The surface covered by the binder was made mostly of loops, with aromatic side chains lying beside polar and charged ones. It belonged to a bacterial cupin, and the binder was an 84-residue miniprotein of three helices. Every structure and every effect on binding here was a computational judgment of a modelled interface, and nothing was measured.

Target sequence: MNYEPINLADKFSKFSEHWSPKIIAQMNEYQFKLVKFQGEFVWHNHSDTDEVFIVIHGEMTIHFKDGDAIIKDGEMFIIPKGMEHKTSAQHECQAMLVEIAKTINTGDIVGEKTAIDGIWI

Starting binder: DPFIEELERQIEDFMAQLEEQRREELEKVGAGNPEGVAAVMKLSAAKVRYYMNMQLAALLRYLEDENDPDGGKKKKALAAALAQ

Predicted complex (target, then binder):
């Protein structure tokens, strides 16, 4: 059992890429990811999963067809599956995502490794 | 299959939006700035990877949740291709 807490500031210091979520933990089927971003994504939706954004530093906006959610430092928002949205940040935003793990268990595929699991840091 | 058709439509729409966004960003940077062009392309590629991994995961969950005898085979083939 590792009793050391995960330090978010330390984890954020390990990468500089934008729009490239990094996995820091998994609890049951849910992964906790860190992401940095600035500027705009594009309109999209998640057909079968909800997604959580938690702003650690900065501020982000989630645009919906019928309104906006502005999420500030220390706040969180749950984007329901199927809701079309677009994320944006005027300045670099550092956020945590919580979402269902995208990794496939490939124990039945001899000699192969599934690469859809994101990058762990 | 309605799920697959909708997934394809969503991917096409995403790619069209991203191509337009990328085009606009490249116009602001200008062709005579190769470092700026590379940065735009790198960010655009990161957004594609982020989105495509999301859609791939959704597809794989869909294939596992069905009594489709071909679903497991397609999942293994896709997982093997991505491991490359």
């Amino acid at each position: 059992m590792n009793y050391e807490p995960i330090n978010l500031a330390d984890k954020f210091s390990k990468f500089s890429e934008h729009w490239s979520p990094k996995i820091i933990a998994q609890m049951n089927e849910y992964q906790f990811k860190l992401v940095k971003f600035q500027g705009e994504f594009v309109w999209h939706n998640h057909s079968d999963t909800d997604e959580v954004f938690i702003v650690i530093h900065g501020e982000m906006t989630i645009h919906f067809k019928d309104g906006d959610a502005i999420i500030k430092d220390g706040e969180m928002f749950i984007i329901p599956k199927g809701m079309e949205h677009k994320t944006s940040a005027q300045h670099e935003c550092q956020a945590m995502l919580v979402e269902i793990a995208k990794t496939i268990n490939t124990g039945d595929i001899v000699g192969e490794k599934t690469a859809i699991d994101g990058i762990w840091i | 299959d309605p799920f697959i058709e909708e997934l394809e439509r969503q991917i096409e729409d995403f790619m069209a939006q991203l191509e337009e966004q990328r085009r606009e960003e490249l116009e602001k940077v200008g062709a005579g700035n190769p470092e700026g062009v590379a940065a735009v392309m790198k960010l655009s590629a990161a957004k594609v990877r982020y989105y495509m991994n999301m859609q791939l995961a959704a597809l794989l969950r869909y294939l596992e949740d069905e009594n489709d005898p071909d679903g497991g085979k397609k999942k293994k083939a896709l997982a093997a291709a991505l491991a490359q």

The binder's first helix lay along target residues E40 to N45. Its second ran from the target's W19 and F41, past H44 and H46, to the loop around K102, and its third reached the target's I104 and I116. Each variant was compared with the template, meaning the best design so far, and all substitutions were in the binder.

## Variant 1

We began with Q17→F/Y50→F. In helix 1, Q17 rested on the target's V42 and W43 and hydrogen-bonded to the W43 backbone. In helix 2, Y50 lay against the target's W19, P21 and F41. For this variant, the predicted strength of binding shrank sharply. No reliable pose emerged. Both substitutions removed a polar group, and either loss could have mattered.

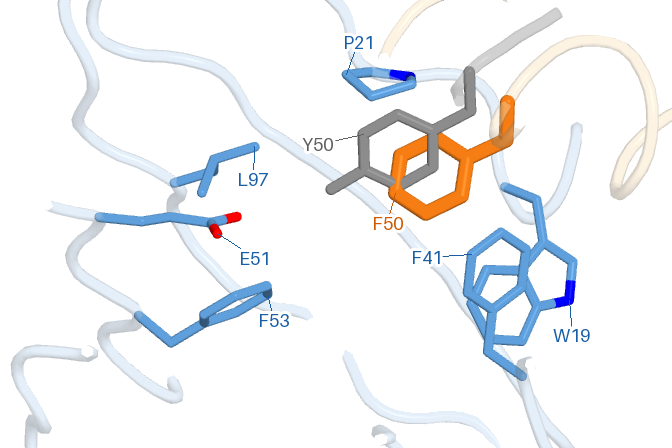
Y50→F near target W19, P21 and F41, with the old side chain gray, the new one orange and target residues blue. Throughout, dashed lines are the polar contacts of just the one model drawn; a bond that most other predictions lack is treated as absent in the text.

## Variant 2

Q17→W/A80→V again replaced the glutamine bonded to the target's W43, along with a helix 3 alanine that grazed the target's E112. As far as predicted binding went, the pair was detrimental. W17 lay on target E40, F41 and V42 without the W43 bond, and V80 made no lasting contact. The binder's Q21 also lost its backbone bonds to E40 and F41, so the large ring may have crowded a polar arrangement.

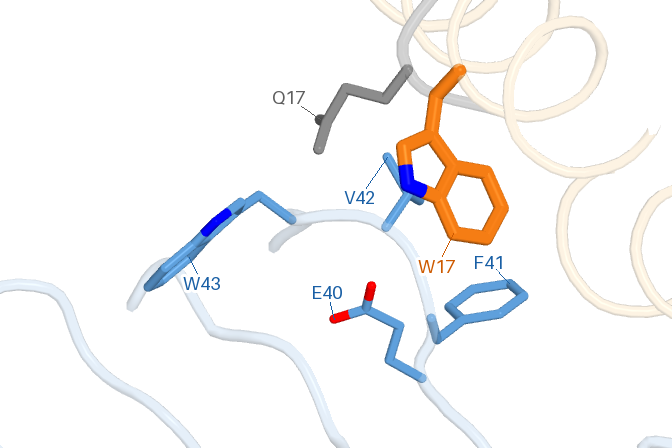
Q17→W beside target E40, F41, V42 and W43.

## Variant 3

In A57→G/A79→L, the helix 2 alanine had rested on the target's K102, while the helix 3 alanine only brushed target T106 and I109. Carrying these substitutions, the binder was expected to attach more firmly, and this became the template. L79 reached the target's I109 and I116, a natural match for leucine, while G57 scarcely met K102. The binder's L56 now leaned on K102, and its R61 and E64 hydrogen-bonded to the target's A101 backbone and T103, respectively. Glycine may have made room as leucine added nonpolar contact, but neither was tested alone.

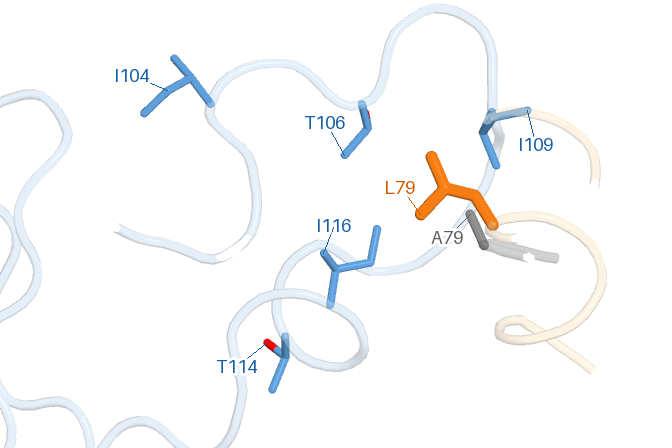
A79→L among target I104, T106, I109, T114 and I116.

## Variant 4

Next came F14→T/L43→M. F14, in helix 1, covered the target's F41 and V42, and L43, in helix 2, skimmed target H18 and W19. The pair left the binder about as potent as the template in the prediction, and was not kept. T14 made only glancing contacts, but M43 settled on H18 and W19, and the binder's L18 met target V42. These gains may have offset the missing ring.

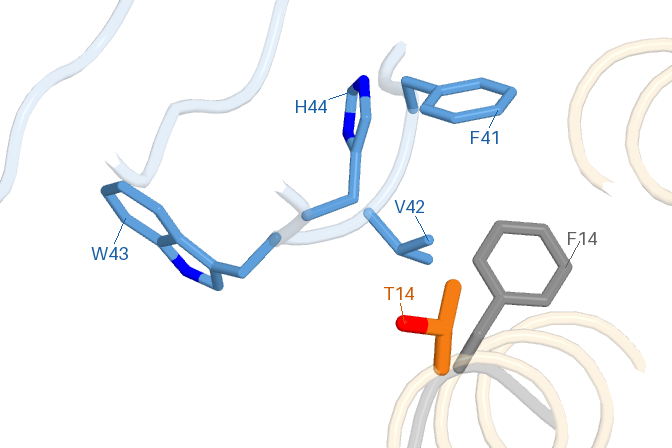
F14→T beside target F41, V42, W43 and H44.

## Variant 5

Y50→V/A80→Y exchanged the tyrosine on target W19, P21 and F41, and an alanine now just reaching target I109. The way I read the models, this was a loss for binding. V50 kept P21 and F41 but missed W19, and Y80 found no stable partner. The binder's recently gained bonds to A101 and T103 also disappeared. Valine was probably too short to span the patch.

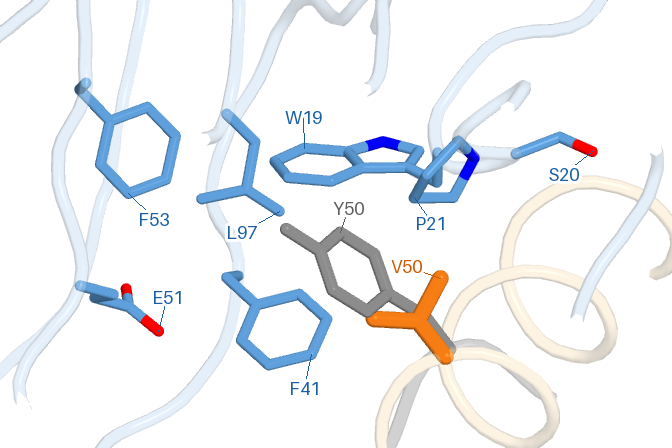
Y50→V facing target W19, P21 and F41.

## Variant 6

Y50→Q/K75→Y changed the same tyrosine and a helix 3 lysine that hydrogen-bonded to the target's T103 and N105 backbone. The computed call was a large loss of binding. Q50 also missed W19, Y75 had no persistent contact, and the binder's R61 and E64 lost their bonds to A101 and T103. Weakening both ends of the interface together could explain the size of the drop.

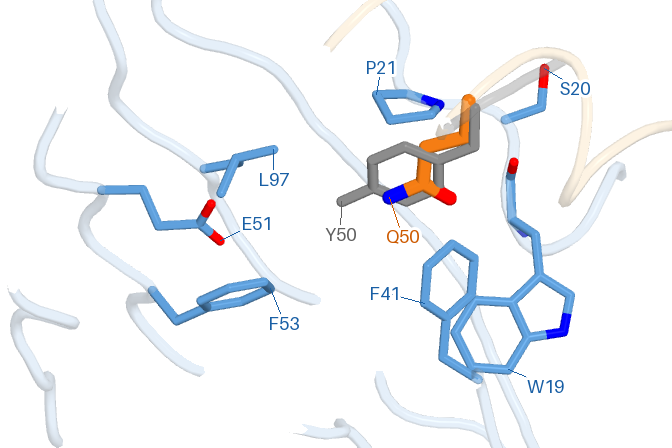
Q50 in place of the binder's Y50, facing target W19, P21 and F41.

## Variant 7

In Q10→V/K47→L, the helix 1 glutamine had only grazed the target's N45. K47, in helix 2, lay on target W19 and F41 and bonded to the E40 backbone. For this variant, modelled binding fell steeply. The binder could not be placed with confidence. Lysine offers both a hydrocarbon stem and a hydrogen-bonding tip, and leucine lacks the tip, though V10 may have contributed too.

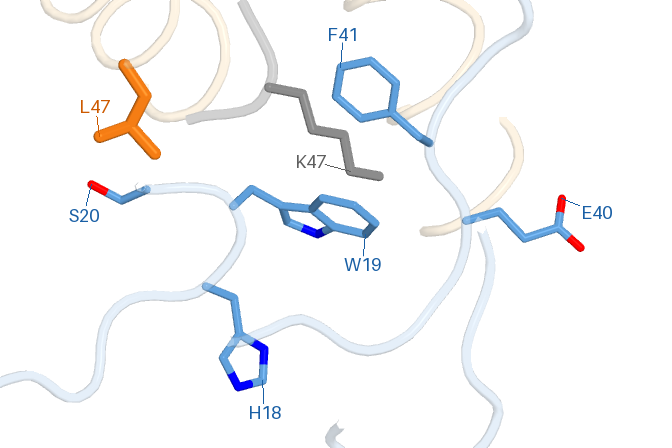
K47→L, laid onto the earlier design's pose, near target W19, E40 and F41.

## Variant 8

Q10→M/L56→K replaced that glutamine near target N45 and the helix 2 leucine resting on target K102. For predicted binding, the combination was harmful. M10 still barely reached N45, while K56 held no contact, and the binder's E64 and K75 lost their bonds to target T103. A lysine facing another lysine may have been repelled, unsettling the contacts along that loop.

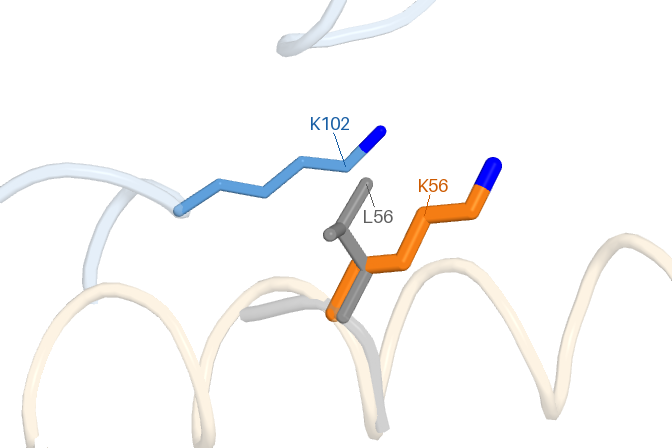
L56→K beside target K102.

## Variant 9

K47→F/E64→D altered the lysine on target W19, F41 and E40, and the helix 2 glutamate bonded to target T103. With these substitutions, the binder was expected to attach far less firmly. No trustworthy pose was found. Phenylalanine cannot supply the side-chain hydrogen bond, and aspartate may have been too short to reach T103.

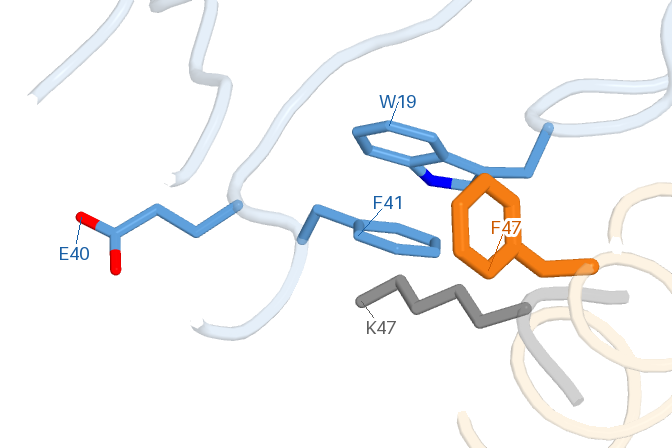
K47→F, laid onto the earlier design's pose, beside target W19, E40 and F41.

## Variant 10

Q55→K/D68→V involved a helix 2 glutamine and a loop aspartate, neither in steady contact with the target. The pair made the binder more potent in the prediction, and it became the new template, retaining G57 and L79. K55 hydrogen-bonded to the backbone of target N45, while V68 stayed clear of the target. The new bond was a plausible cause, but the pair also made the binder more positive, and the effects were not separated.

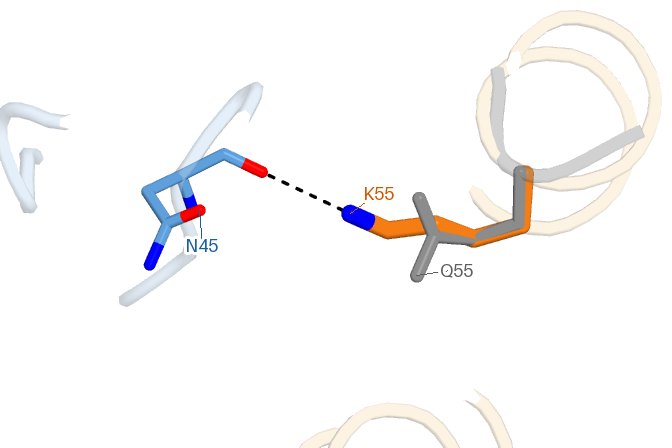
Q55→K beside target N45.

## Variant 11

L43→F/Y50→E changed the leucine skimming target H18 and W19, and the tyrosine on target W19, P21 and F41. As I saw the prediction, this was a major loss for binding. The complex had no dependable pose. Burying a negative charge against a largely nonpolar patch was probably costly, although the bulk of F43 could also have interfered.

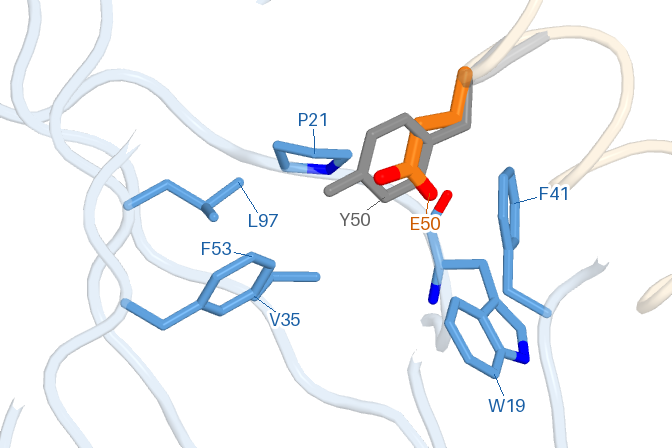
Y50→E, laid onto the earlier design's pose, near target W19, P21 and F41.

## Variant 12

L43→T/G72→P paired the same peripheral leucine with a helix 3 glycine that had no regular target contact. The computed binding call was essentially no change, and the template stayed. T43 brushed only the target's W19, and P72 remained out of contact. Both positions apparently contributed little enough to accept these residues.

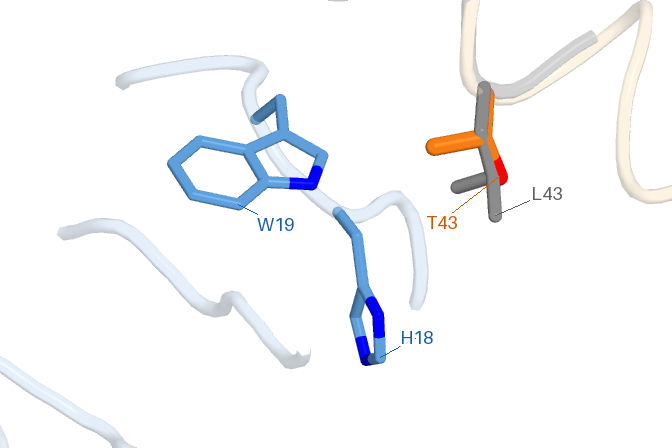
L43→T beside target H18 and W19.

## Variant 13

In D13→N/L60→F, the helix 1 aspartate had just touched the target's W43, and the helix 2 leucine sat on target K102 and T103. For this variant, the expected strength of binding declined. N13 lost contact and F60 kept both partners, but the binder's K75 lost its bond to target N105, and L79 left target I116. The larger ring may have nudged helix 3 away.

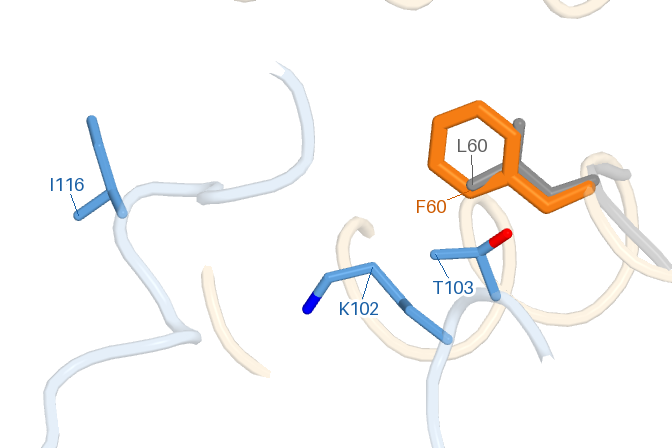
L60→F among target K102, T103 and I116.

## Variant 14

F14→W/M54→E replaced the phenylalanine on target F41 and V42 and the helix 2 methionine on target H44 and H46. As far as modelled binding went, this was severely detrimental. W14 kept the old partners, but E54 came close to the target's E51, and the binder's bonds to T103 were lost. Repulsion between the glutamates, in place of methionine's packing, seemed a likely cause.

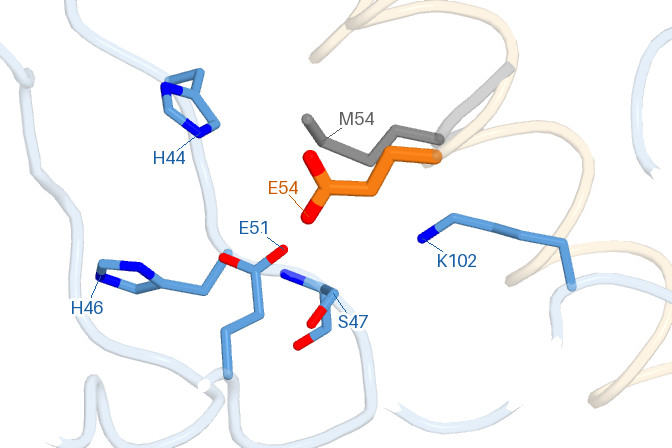
M54→E near target H44, H46 and E51.

## Variant 15

K47→F/L56→W changed the lysine on target W19, F41 and E40 together with the leucine on target K102. Carrying both, the binder was predicted to hold on much less firmly. Its position could not be established. Phenylalanine at 47 had now accompanied this result with different partners, which cast suspicion on it without clearing W56.

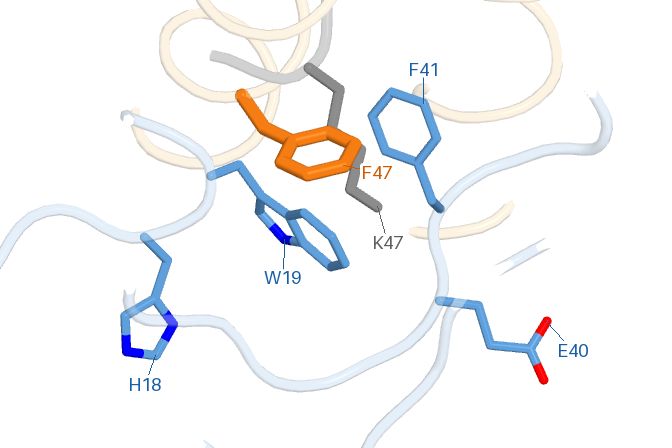
K47→F, laid onto the earlier design's pose, near target H18, W19, E40 and F41.

## Variant 16

K47→Y/K75→E replaced that same lysine and the one bonded to target T103 and N105. The pair rendered the binder much less potent than the template in the models. Y47 preserved the contacts with W19, F41 and the E40 backbone, but E75 had no stable partner, and the binder's Q21 lost its bond to target F41. Glutamate cannot donate hydrogen bonds as lysine does, which may explain part of the drop.

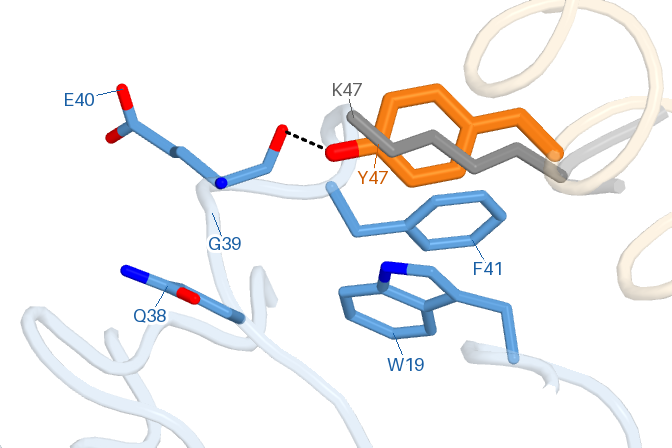
K47→Y beside target W19, E40 and F41.

## Variant 17

In F14→Q/E64→R, the phenylalanine had covered target F41 and V42, and the glutamate had lain against target T103, bonding to it. To my eye, the prediction showed a heavy loss for binding. Q14 met target V42 and H44 and bonded to the W43 backbone. R64 made no lasting contact, and the binder's K75 and L79 lost their partners. Since an earlier variant managed without F14, I suspected the charge reversal near the target's K102.

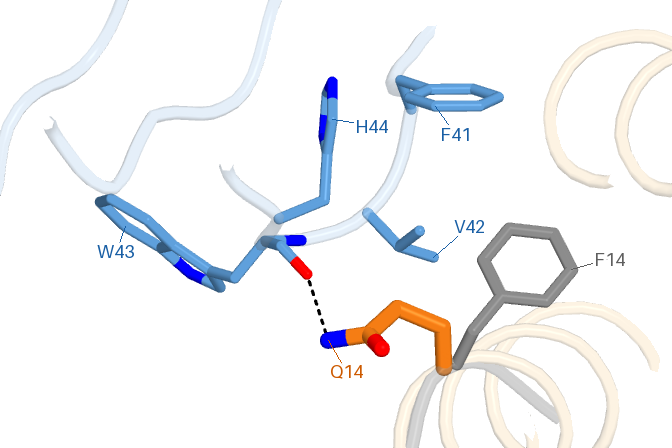
F14→Q beside target F41, V42, W43 and H44.

## Variant 18

Y51→N/N53→Y altered two helix 2 residues, the tyrosine resting on target H44 and the asparagine on target K102. The computed call for binding was a large loss. No convincing pose was available to explain it. Removing a ring from H44 or crowding K102 could each have been responsible.

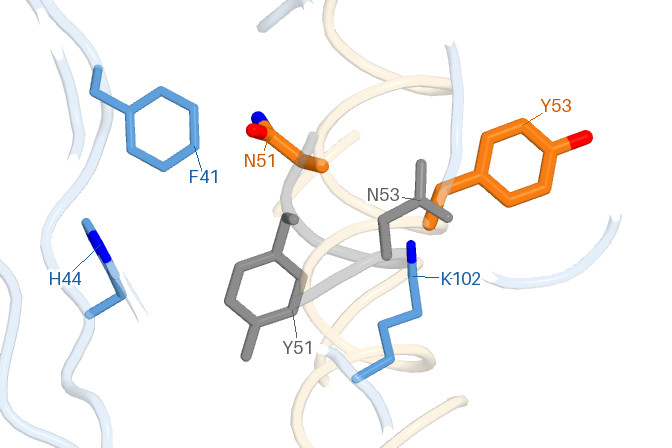
Y51→N/N53→Y, laid onto the earlier design's pose, with target F41, H44 and K102.

## Variant 19

K47→R/K76→E changed the lysine on target W19, F41 and E40, and a helix 3 lysine with no steady target contact. For this variant, predicted binding weakened. R47 kept the lysine's contacts and E76 made none, yet the binder's F14 and Q21 both lost hold of target F41. Arginine's broader tip may have disturbed that patch, though the charge reversal at 76 could not be excluded.

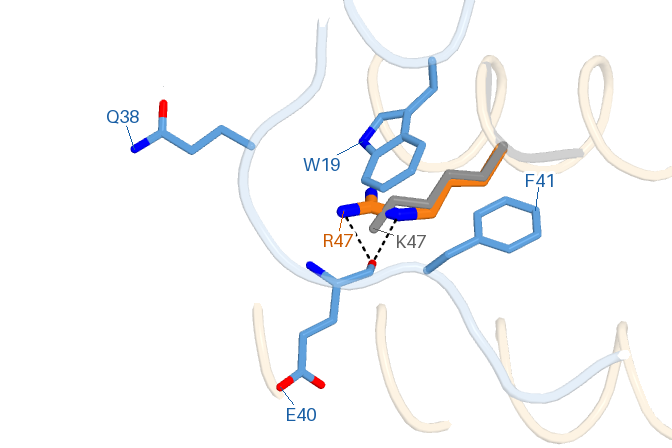
K47→R beside target W19, Q38, E40 and F41.

## What the target wants

The best design was variant 10, carrying Q55→K/A57→G/D68→V/A79→L. Its interface was confidently modelled, and its predicted binding was far better than that of the starting design.

Final binder: DPFIEELERQIEDFMAQLEEQRREELEKVGAGNPEGVAAVMKLSAAKVRYYMNMKLGALLRYLEDENVPDGGKKKKALLAALAQ

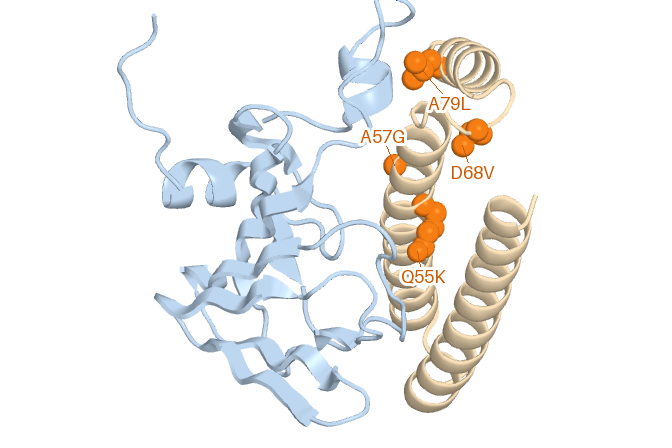
The final complex, with the target pale blue, the binder pale orange and the side chains that differ from the start as orange spheres.

Because substitutions came in pairs, the preferences at single positions remained inferences. Around the target's W19, P21 and F41, the predictions favored a binder with tyrosine at 50 and lysine at 47, combining packing with a polar tip. Every variant replacing either fared worse. Glutamines at binder positions 17 and 21 suited the exposed target backbone from E40 to W43, whereas the binder's 14 and 43 allowed some variation.

In the middle, the models favored the binder's Y51 and M54 against the target's histidines, with K55 reaching the N45 backbone and R61 forming a salt bridge to target D48. Along the target's K102 to N105, they favored binder leucines at 56 and 60, glycine at 57, and hydrogen bonds from E64 and K75, with L79 packing on target I116.

The predictions argued against aromatic rings at binder position 17, extra bulk at 56 or 60, acidic residues at 50, 54 or 75, and positive charges at 56 or 64. They favored keeping the existing contacts and extending the interface from positions that had barely reached the target.